# Substitutions in a nanobody against a YceI-like protein

The binder covers two loops and a short stretch of helix on its target, a lipid/polyisoprenoid-binding YceI-like domain-containing protein from Flavobacteriaceae.

Target sequence: MGELKYFIDMKTKLSLLILLFVAFAGFSQDKYKLSQDSELTITGTSTLHDWTVTASSMQGTLTYGENIVNIGLQVDASEIKSERGAAMNKKMHEALKAKQHPKIIFKFQNLTNTDGHVINGKLTIAGVEQEVELPSEVSDQDNSYRLKGNYTITLKDFGMEPPTAMFGQIVVGDEVTVNYNLVFVKE

Starting nanobody (VHH): EVQLVESGGGLVQPGGSLTLSCAASGFTVGRNTMAWYRQAPGKKRELVATIFDSGITGYMDSVKGRFTISRDNAKNSVYLQMNSLRAEDTAVYYCAKLDPWDDDPEGSPDNYWGQGTLVTVSS

Here is the predicted structure of the unmutated complex.
Amino acid sequence: MGELKYFIDMKTKLSLLILLFVAFAGFSQDKYKLSQDSELTITGTSTLHDWTVTASSMQGTLTYGENIVNIGLQVDASEIKSERGAAMNKKMHEALKAKQHPKIIFKFQNLTNTDGHVINGKLTIAGVEQEVELPSEVSDQDNSYRLKGNYTITLKDFGMEPPTAMFGQIVVGDEVTVNYNLVFVKE
Amino acid sequence: EVQLVESGGGLVQPGGSLTLSCAASGFTVGRNTMAWYRQAPGKKRELVATIFDSGITGYMDSVKGRFTISRDNAKNSVYLQMNSLRAEDTAVYYCAKLDPWDDDPEGSPDNYWGQGTLVTVSS
């Protein structure tokens, strides 16, 4: 009778210690914020010239445990600007449907690291979500992570029509390349 | 200050030819999109021909093969050679410096227009 009681008590205490250890290990995560040192550009073509636009307003987070466990990025569509001035900006913001869909959003799913890093997630542009696989250079430095790469999208896959101008004499190419160099700094 | 001065308009018979000139100052013609527009009485101003900074040209359908836009960067000038003229080509012709991405070039303060030169095609 007494030996069974002590055996049950020891099993309960051991189970509680195991539960506490698992719970403690599960809370060891570091949070990072997107730095203003980050760059994101979009490049493309047209029948007139090649073009580059720059995202100047972005927010993002990265969560690190034993590896990268989450990445979030939001880009303000109305703050993406061209080097060519207001008329091209207006065309770009209309194509992005920036009034109806003011945020371009990336939601992380996982990181695969078989032969280099691939960031898998969902990209929403102009209200249309697509799954993307982003081969990326992932580097760490003291208190920061850098995610660098490029990715080519097709505008029509996101429900966007390539812009035109001058009664169709100018047509924007349907493929555009997103070039990112994102720096996340530990909070 | 940006200025555009058109010249070369006049009276010409059907089937005739005319060369319009546009002298530009305050900017470099070769680094900008330049265009010729025309406005017939009682009608809206319409695009006739465009020369982009790259040198690529474009034309409205009704003037293709008859009109040629060109430029001379050394003289900072743009030209419209008009051949095989028809009565329907009668209009005031305007030289413009414009943003090629602008869908409403007449409504934009960033675009510049000359005073126009009258072309009359009449027998």

The target loops span Ser46 to His49 and Pro163 to Val172, and the helical stretch includes Ala87, Met88, Lys91 and Glu94. Numbering is sequential along each chain and follows no antibody scheme. Substituted residues always belong to the binder, and the residues they touch to the target. Every structure and binding outcome here is predicted, and none is measured.

## Gly58→Asn/Trp101→Met

Q: In the starting design, Gly58 in CDR2 grazes Gln169. Trp101 in CDR3 hydrogen-bonds to His49 and lies against it, Ala87, Met88, Ala165, Ile170 and Val172. How does Gly58→Asn/Trp101→Met alter the interaction?

A: The predicted interaction is greatly diminished, and the start remains the running best. The mutant has no reliable placement. Methionine may fail to replace the broad indole ring, though Asn58 could also be responsible.

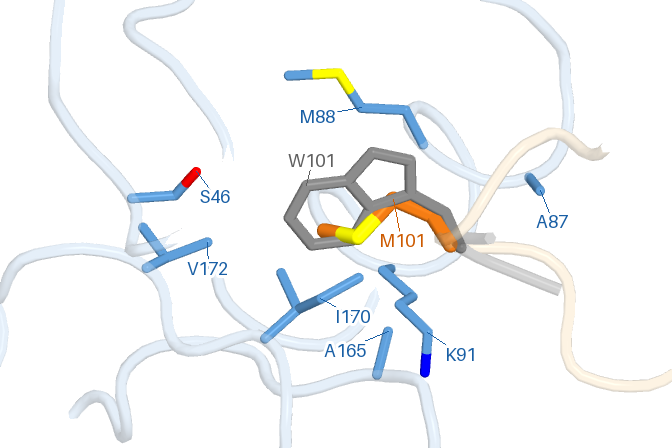
Trp101→Met near target Met88, Ala165 and Ile170, with the old side chain gray, the new one orange and target residues blue. These views use one predicted model apiece and draw its polar contacts as dashes; the text goes by what most predictions agree on, which may be fewer bonds.

## Ser54→Ile/Pro109→Asp

Q: Ser54 in CDR2 brushes Leu48, while Pro109 in CDR3 has no lasting contact. Following Ser54→Ile/Pro109→Asp, how does the mutant compare with the running best?

A: It is predicted to bind far better and becomes the running best. Ile54 rests against Leu48, plausibly burying hydrophobic surface, while Asp109 stays unengaged. Binder Asp53 gains a hydrogen bond to His49, Trp101 reaches Ser46, and Pro100 leaves Met166. Neither substitution is tested alone.

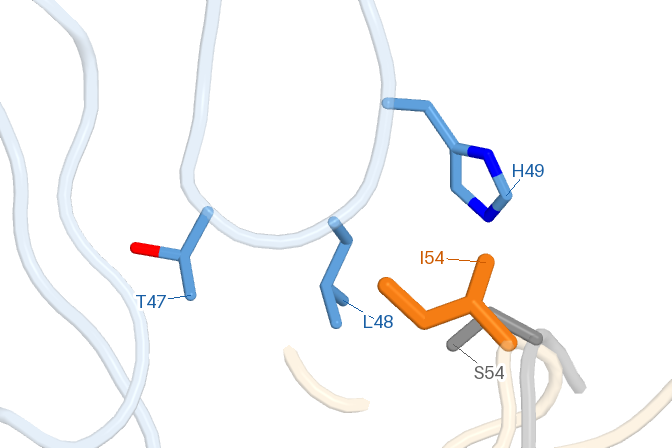
Ser54→Ile beside target Thr47, Leu48 and His49.

## Pro100→Ile/Trp101→Asn

Q: In CDR3, Pro100 now touches Leu48 and Ile170, while Trp101 sits among Ser46, Ala87, Met88, Ala165, Ile170 and Val172. Would Pro100→Ile/Trp101→Asn hurt binding?

A: Yes, it is predicted to hurt badly, leaving no dependable pose. Small, polar asparagine probably suits this largely hydrophobic patch poorly, and losing proline may loosen the loop.

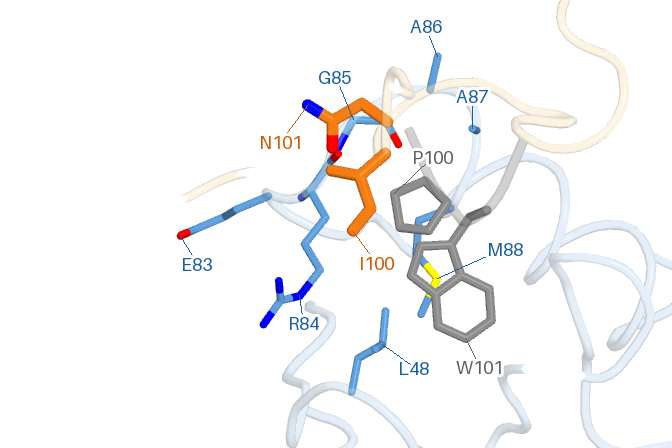
Pro100→Ile/Trp101→Asn laid onto the earlier pose, near target Leu48, Ala87 and Met88.

## Ile54→Val/Asp99→Thr

Q: Ile54 leans on Leu48, and Asp99 in CDR3 skims Arg84 and Ala87. Does Ile54→Val/Asp99→Thr favour or disfavour binding?

A: It strongly disfavours predicted binding, and the pose is unresolved. Valine may cover Leu48 less well, and Asp99 may help shape CDR3, but these modest contacts do not explain so large a loss.

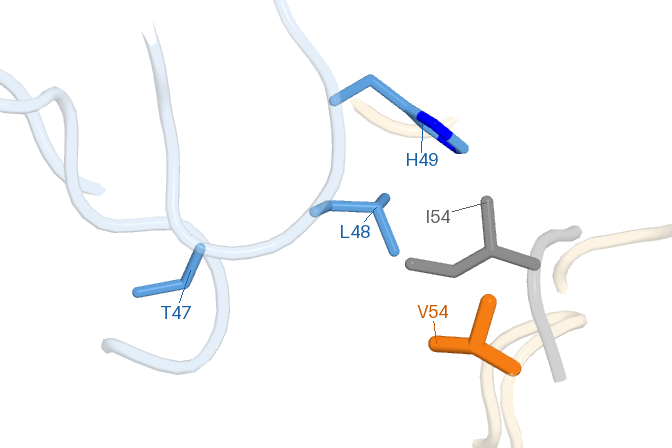
Ile54→Val beside target Thr47, Leu48 and His49.

## Ile54→Gln/Trp101→Glu

Q: Ile54 covers Leu48, and Trp101 lies between Met88 and Ile170. Would you expect Ile54→Gln/Trp101→Glu to help engagement?

A: No, it is expected to hinder engagement severely, and no clear pose emerges. Burying an amide and a carboxylate against hydrophobic side chains would likely cost them their water with little in return.

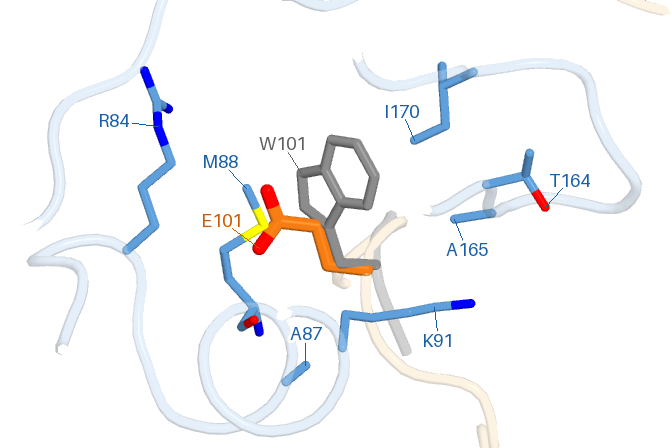
Trp101→Glu laid onto the earlier pose, near target Met88, Lys91 and Ile170.

## Asp53→Ser/Ile54→Leu

Q: Asp53 in CDR2 touches and hydrogen-bonds to His49, while Ile54 meets Leu48. How does Asp53→Ser/Ile54→Leu alter the interaction?

A: The modelled interaction is greatly diminished. Ser53 holds no steady contact, Leu54 only grazes Leu48, and binder Leu98 loses Met166. Serine may be too short, and leucine's different branching may fit less well.

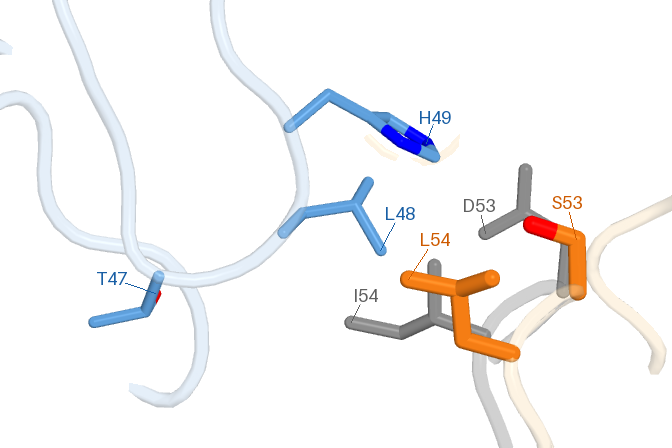
Asp53→Ser/Ile54→Leu beside target Thr47, Leu48 and His49.

## Ile54→Thr/Trp101→Tyr

Q: Ile54 contacts Leu48, and Trp101 bridges both target loops and the helix. Following Ile54→Thr/Trp101→Tyr, how does binding compare?

A: It is predicted to be worse. Thr54 retains Leu48. Tyr101 keeps Ala87, Met88 and Ile170 but misses Ser46, Ala165 and Val172, while binder Pro100 trades Leu48 for Met166. The smaller ring seems to fill the site only partly.

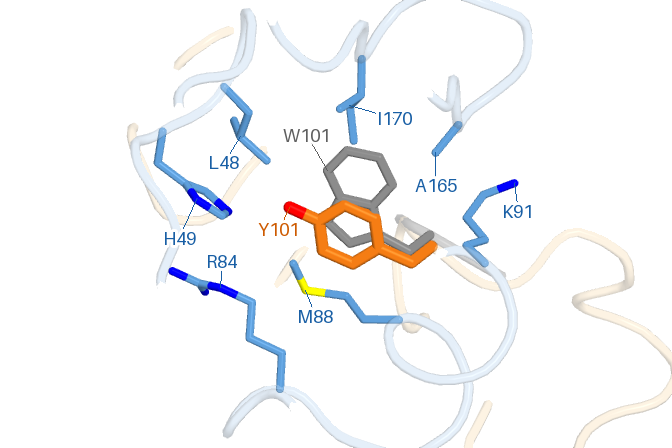
Trp101→Tyr near target His49, Met88 and Ile170.

## Ile54→Leu/Pro100→Trp

Q: Ile54 and Pro100 share Leu48, and Pro100 also meets Ile170. Would Ile54→Leu/Pro100→Trp hurt binding?

A: Yes, a large loss is predicted, with no trustworthy pose. Tryptophan may crowd the space that compact proline occupies, and Leu54 may add to the harm.

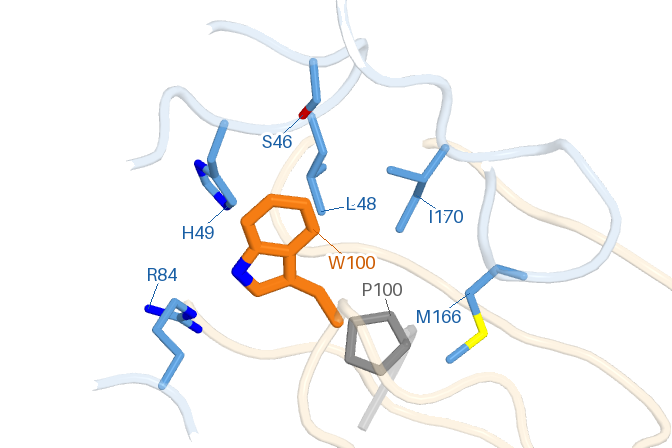
Pro100→Trp near target Leu48, Met166 and Ile170.

## Thr50→Tyr/Thr57→Ile

Q: In CDR2, Thr50 touches Met166, and Thr57 has no regular partner. Does Thr50→Tyr/Thr57→Ile favour or disfavour binding?

A: It does neither appreciably in the prediction, so the running best stands. Tyr50 keeps Met166 and Ile57 remains unengaged. Binder Leu47 and Leu98 lose Met166, but binder Asp103 escapes the like charge of Glu94, so the effects may cancel.

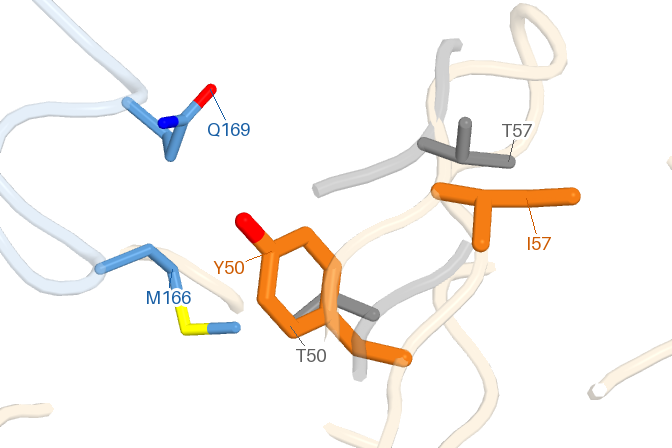
Thr50→Tyr/Thr57→Ile with target Met166 and Gln169.

## Ile54→Ser/Trp101→Phe

Q: Ile54 rests on Leu48, and Trp101 occupies the patch around Met88 and Ile170. Would you expect Ile54→Ser/Trp101→Phe to help?

A: No, predicted engagement falls sharply, and the binder cannot be placed reliably. Phenylalanine is aromatic but smaller, and serine offers little nonpolar surface, so both contacts probably shrink.

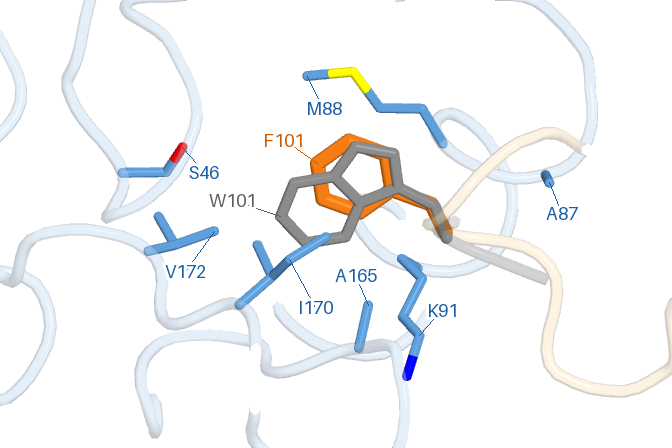
Trp101→Phe near target Met88, Ile170 and Val172.

## Tyr59→Asn/Leu98→Ile

Q: Tyr59 in CDR2 brushes Gln169, and Leu98 in CDR3 presses against Met166. How does Tyr59→Asn/Leu98→Ile alter the interaction?

A: The predicted interaction is enhanced, and both substitutions carry forward. Each new residue keeps its predecessor's contact, while binder Met60 gains Phe167 and Pro100 regains Met166. The pair may let this target loop settle more snugly.

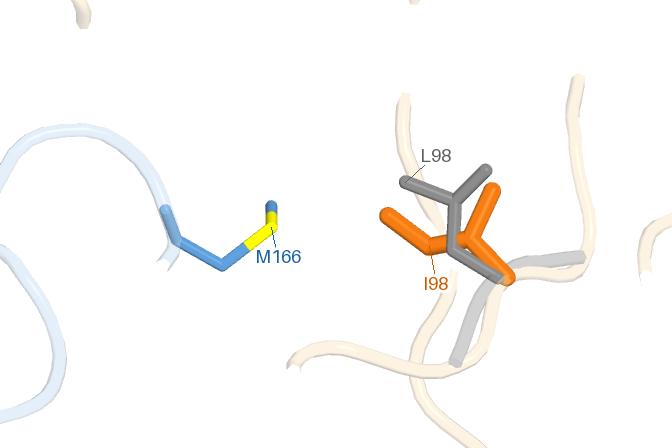
Leu98→Ile beside target Met166.

## Phe52→Tyr/Ile56→Leu

Q: In CDR2, Phe52 lies against Leu48, Met166, Gln169 and Ile170, while Ile56 skims Thr47 and Leu48. Following Phe52→Tyr/Ile56→Leu, how does the mutant compare?

A: It is predicted to bind better and becomes the running best. Tyr52 keeps the hydrophobic contacts and hydrogen-bonds to Gln169, while Leu56 stays peripheral. The new bond is a plausible cause, though Leu56 may contribute.

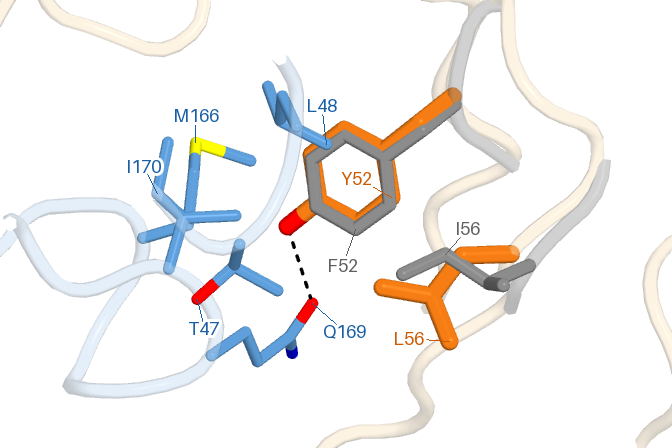
Phe52→Tyr/Ile56→Leu near target Leu48, Met166 and Gln169.

## Tyr52→Phe/Asp99→Leu

Q: Tyr52 hydrogen-bonds to Gln169, and Asp99 grazes Ala87. Would Tyr52→Phe/Asp99→Leu hurt binding?

A: Yes, it is predicted to hurt greatly. Phe52 keeps its neighbours without the hydrogen bond, Leu99 finds no stable partner, and binder Pro100 loses Met166 and Ile170. This again hints that Asp99 supports the shape of CDR3.

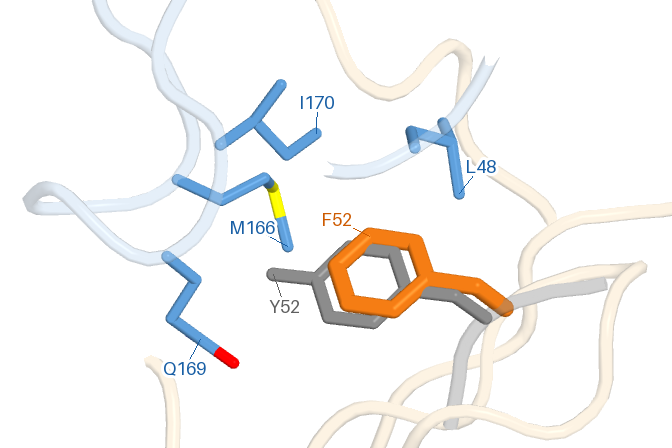
Tyr52→Phe near target Leu48, Gln169 and Ile170.

## Tyr52→Val/Pro100→Trp

Q: Tyr52 and Pro100 both touch Leu48, Met166 and Ile170. Does Tyr52→Val/Pro100→Trp favour or disfavour binding?

A: It strongly disfavours modelled binding, and the pose shifts. Val52 retains only Leu48 and Met166, while Trp100 meets Leu48, His49, Arg84 and Ile170. Binder Trp101 loses Ser46 and Ala87, and Leu47 loses Met166. New contacts, including a salt bridge from binder Asp99 to Arg84, apparently cannot repay the disturbed packing.

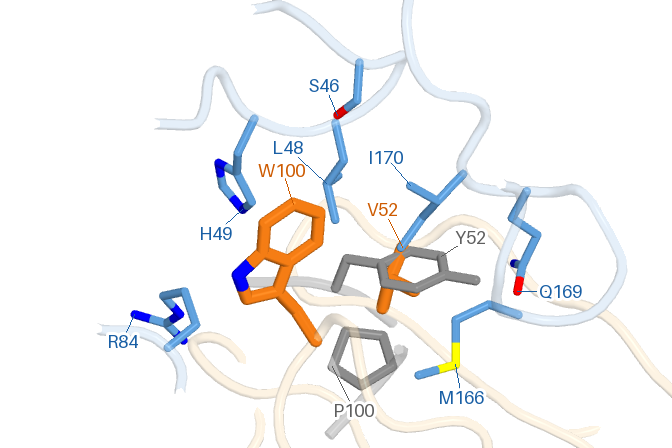
Tyr52→Val/Pro100→Trp near target Leu48, Arg84 and Met166.

## Thr50→Tyr/Tyr52→Phe

Q: Thr50 and Tyr52 share Met166, and Tyr52 bonds to Gln169. Would you expect Thr50→Tyr/Tyr52→Phe to help?

A: No, it is expected to hinder engagement. Both new rings touch Met166, but binder Leu47 and Pro100 lose it, and the Gln169 bond disappears. Since Tyr50 is tolerated in an earlier pair, the missing hydroxyl at position 52 is the likelier cause.

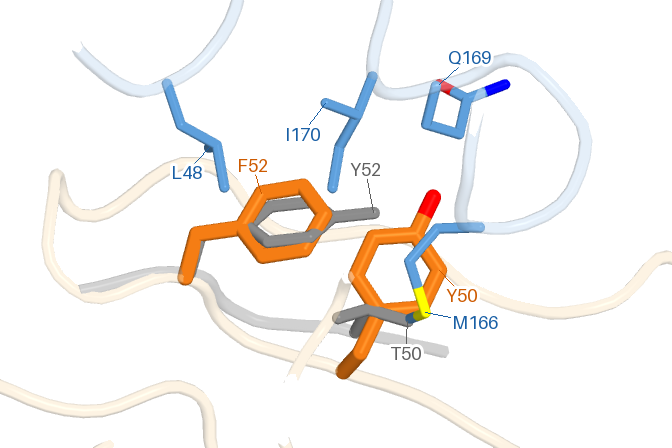
Thr50→Tyr/Tyr52→Phe near target Met166 and Gln169.

## Tyr52→Met/Asn59→Tyr

Q: Tyr52 bonds to Gln169, which Asn59 only brushes. How does Tyr52→Met/Asn59→Tyr alter the interaction?

A: The computed interaction is diminished. Met52 keeps Leu48, Met166 and Ile170 without the hydrogen bond, and Tyr59 grazes Phe167. Binder Leu56 gains Gln169, Trp101 trades Ser46 for Lys91, and Pro100 loses Met166. Hydrophobic bulk alone may not replace tyrosine, though the reversal at position 59 could also matter.

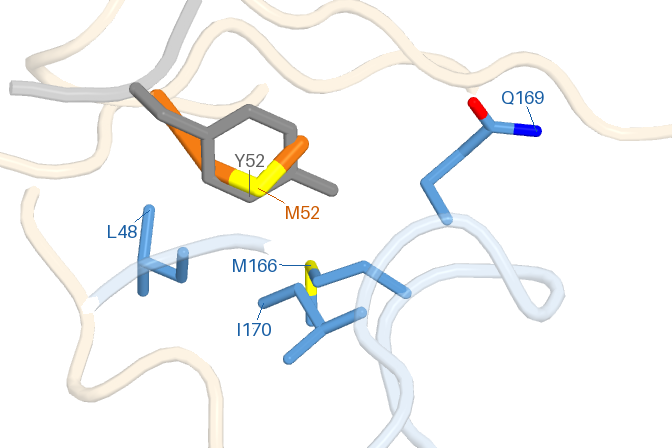
Tyr52→Met near target Leu48, Met166 and Gln169.

## Thr50→Tyr/Trp101→Pro

Q: Thr50 meets Met166, and Trp101 spans the patch around Met88 and Ile170. Following Thr50→Tyr/Trp101→Pro, how does binding compare?

A: It is predicted to be far worse, in a different pose. Tyr50 touches Leu48 and Met166, while Pro101 reaches only Ala86. Losing the indole probably removes an anchor that orients the binder.

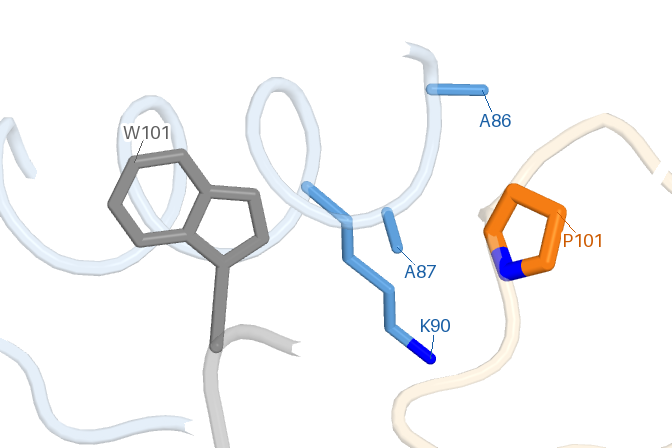
Trp101→Pro near target Ala86, Ala87 and Lys90, with the old binder laid onto the new pose.

## Phe52→Tyr/Ser54→Ile/Ile56→Leu/Tyr59→Asn/Leu98→Ile/Pro109→Asp

The overall best carries these six substitutions. It is predicted to bind far better than the start, with a confidently modelled interface.

Final sequence: EVQLVESGGGLVQPGGSLTLSCAASGFTVGRNTMAWYRQAPGKKRELVATIYDIGLTGNMDSVKGRFTISRDNAKNSVYLQMNSLRAEDTAVYYCAKIDPWDDDPEGSDDNYWGQGTLVTVSS

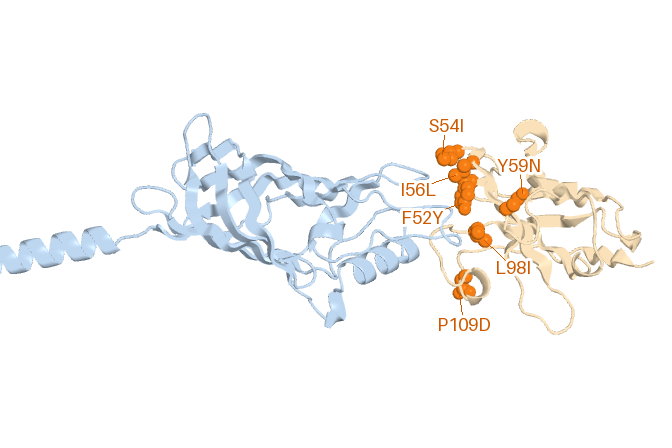
The final complex, with the target pale blue, the binder pale orange and side chains that differ from the start as orange spheres.

## What this target wants

The predictions favour hydrophobic packing edged by polar bonds. Binder Trp101 fills the patch around target Met88, Ala165 and Ile170, with compact Pro100 beside it. Binder Leu47, Thr50 and Ile98 surround target Met166, and framework Leu47 and Met60 meet target Phe167.

In CDR2, they favour a hydroxyl-bearing ring at 52 to reach target Gln169, aspartate at 53 for target His49, and isoleucine at 54 for target Leu48. In CDR3, Asp103 adds a salt bridge to target Lys91, although it lies near target Glu94.

They argue against smaller or polar replacements for Trp101, bulk at position 100, and replacing Tyr52, Asp53, Ile54 or Asp99. Because every mutant pairs two substitutions, each single-position preference remains an inference.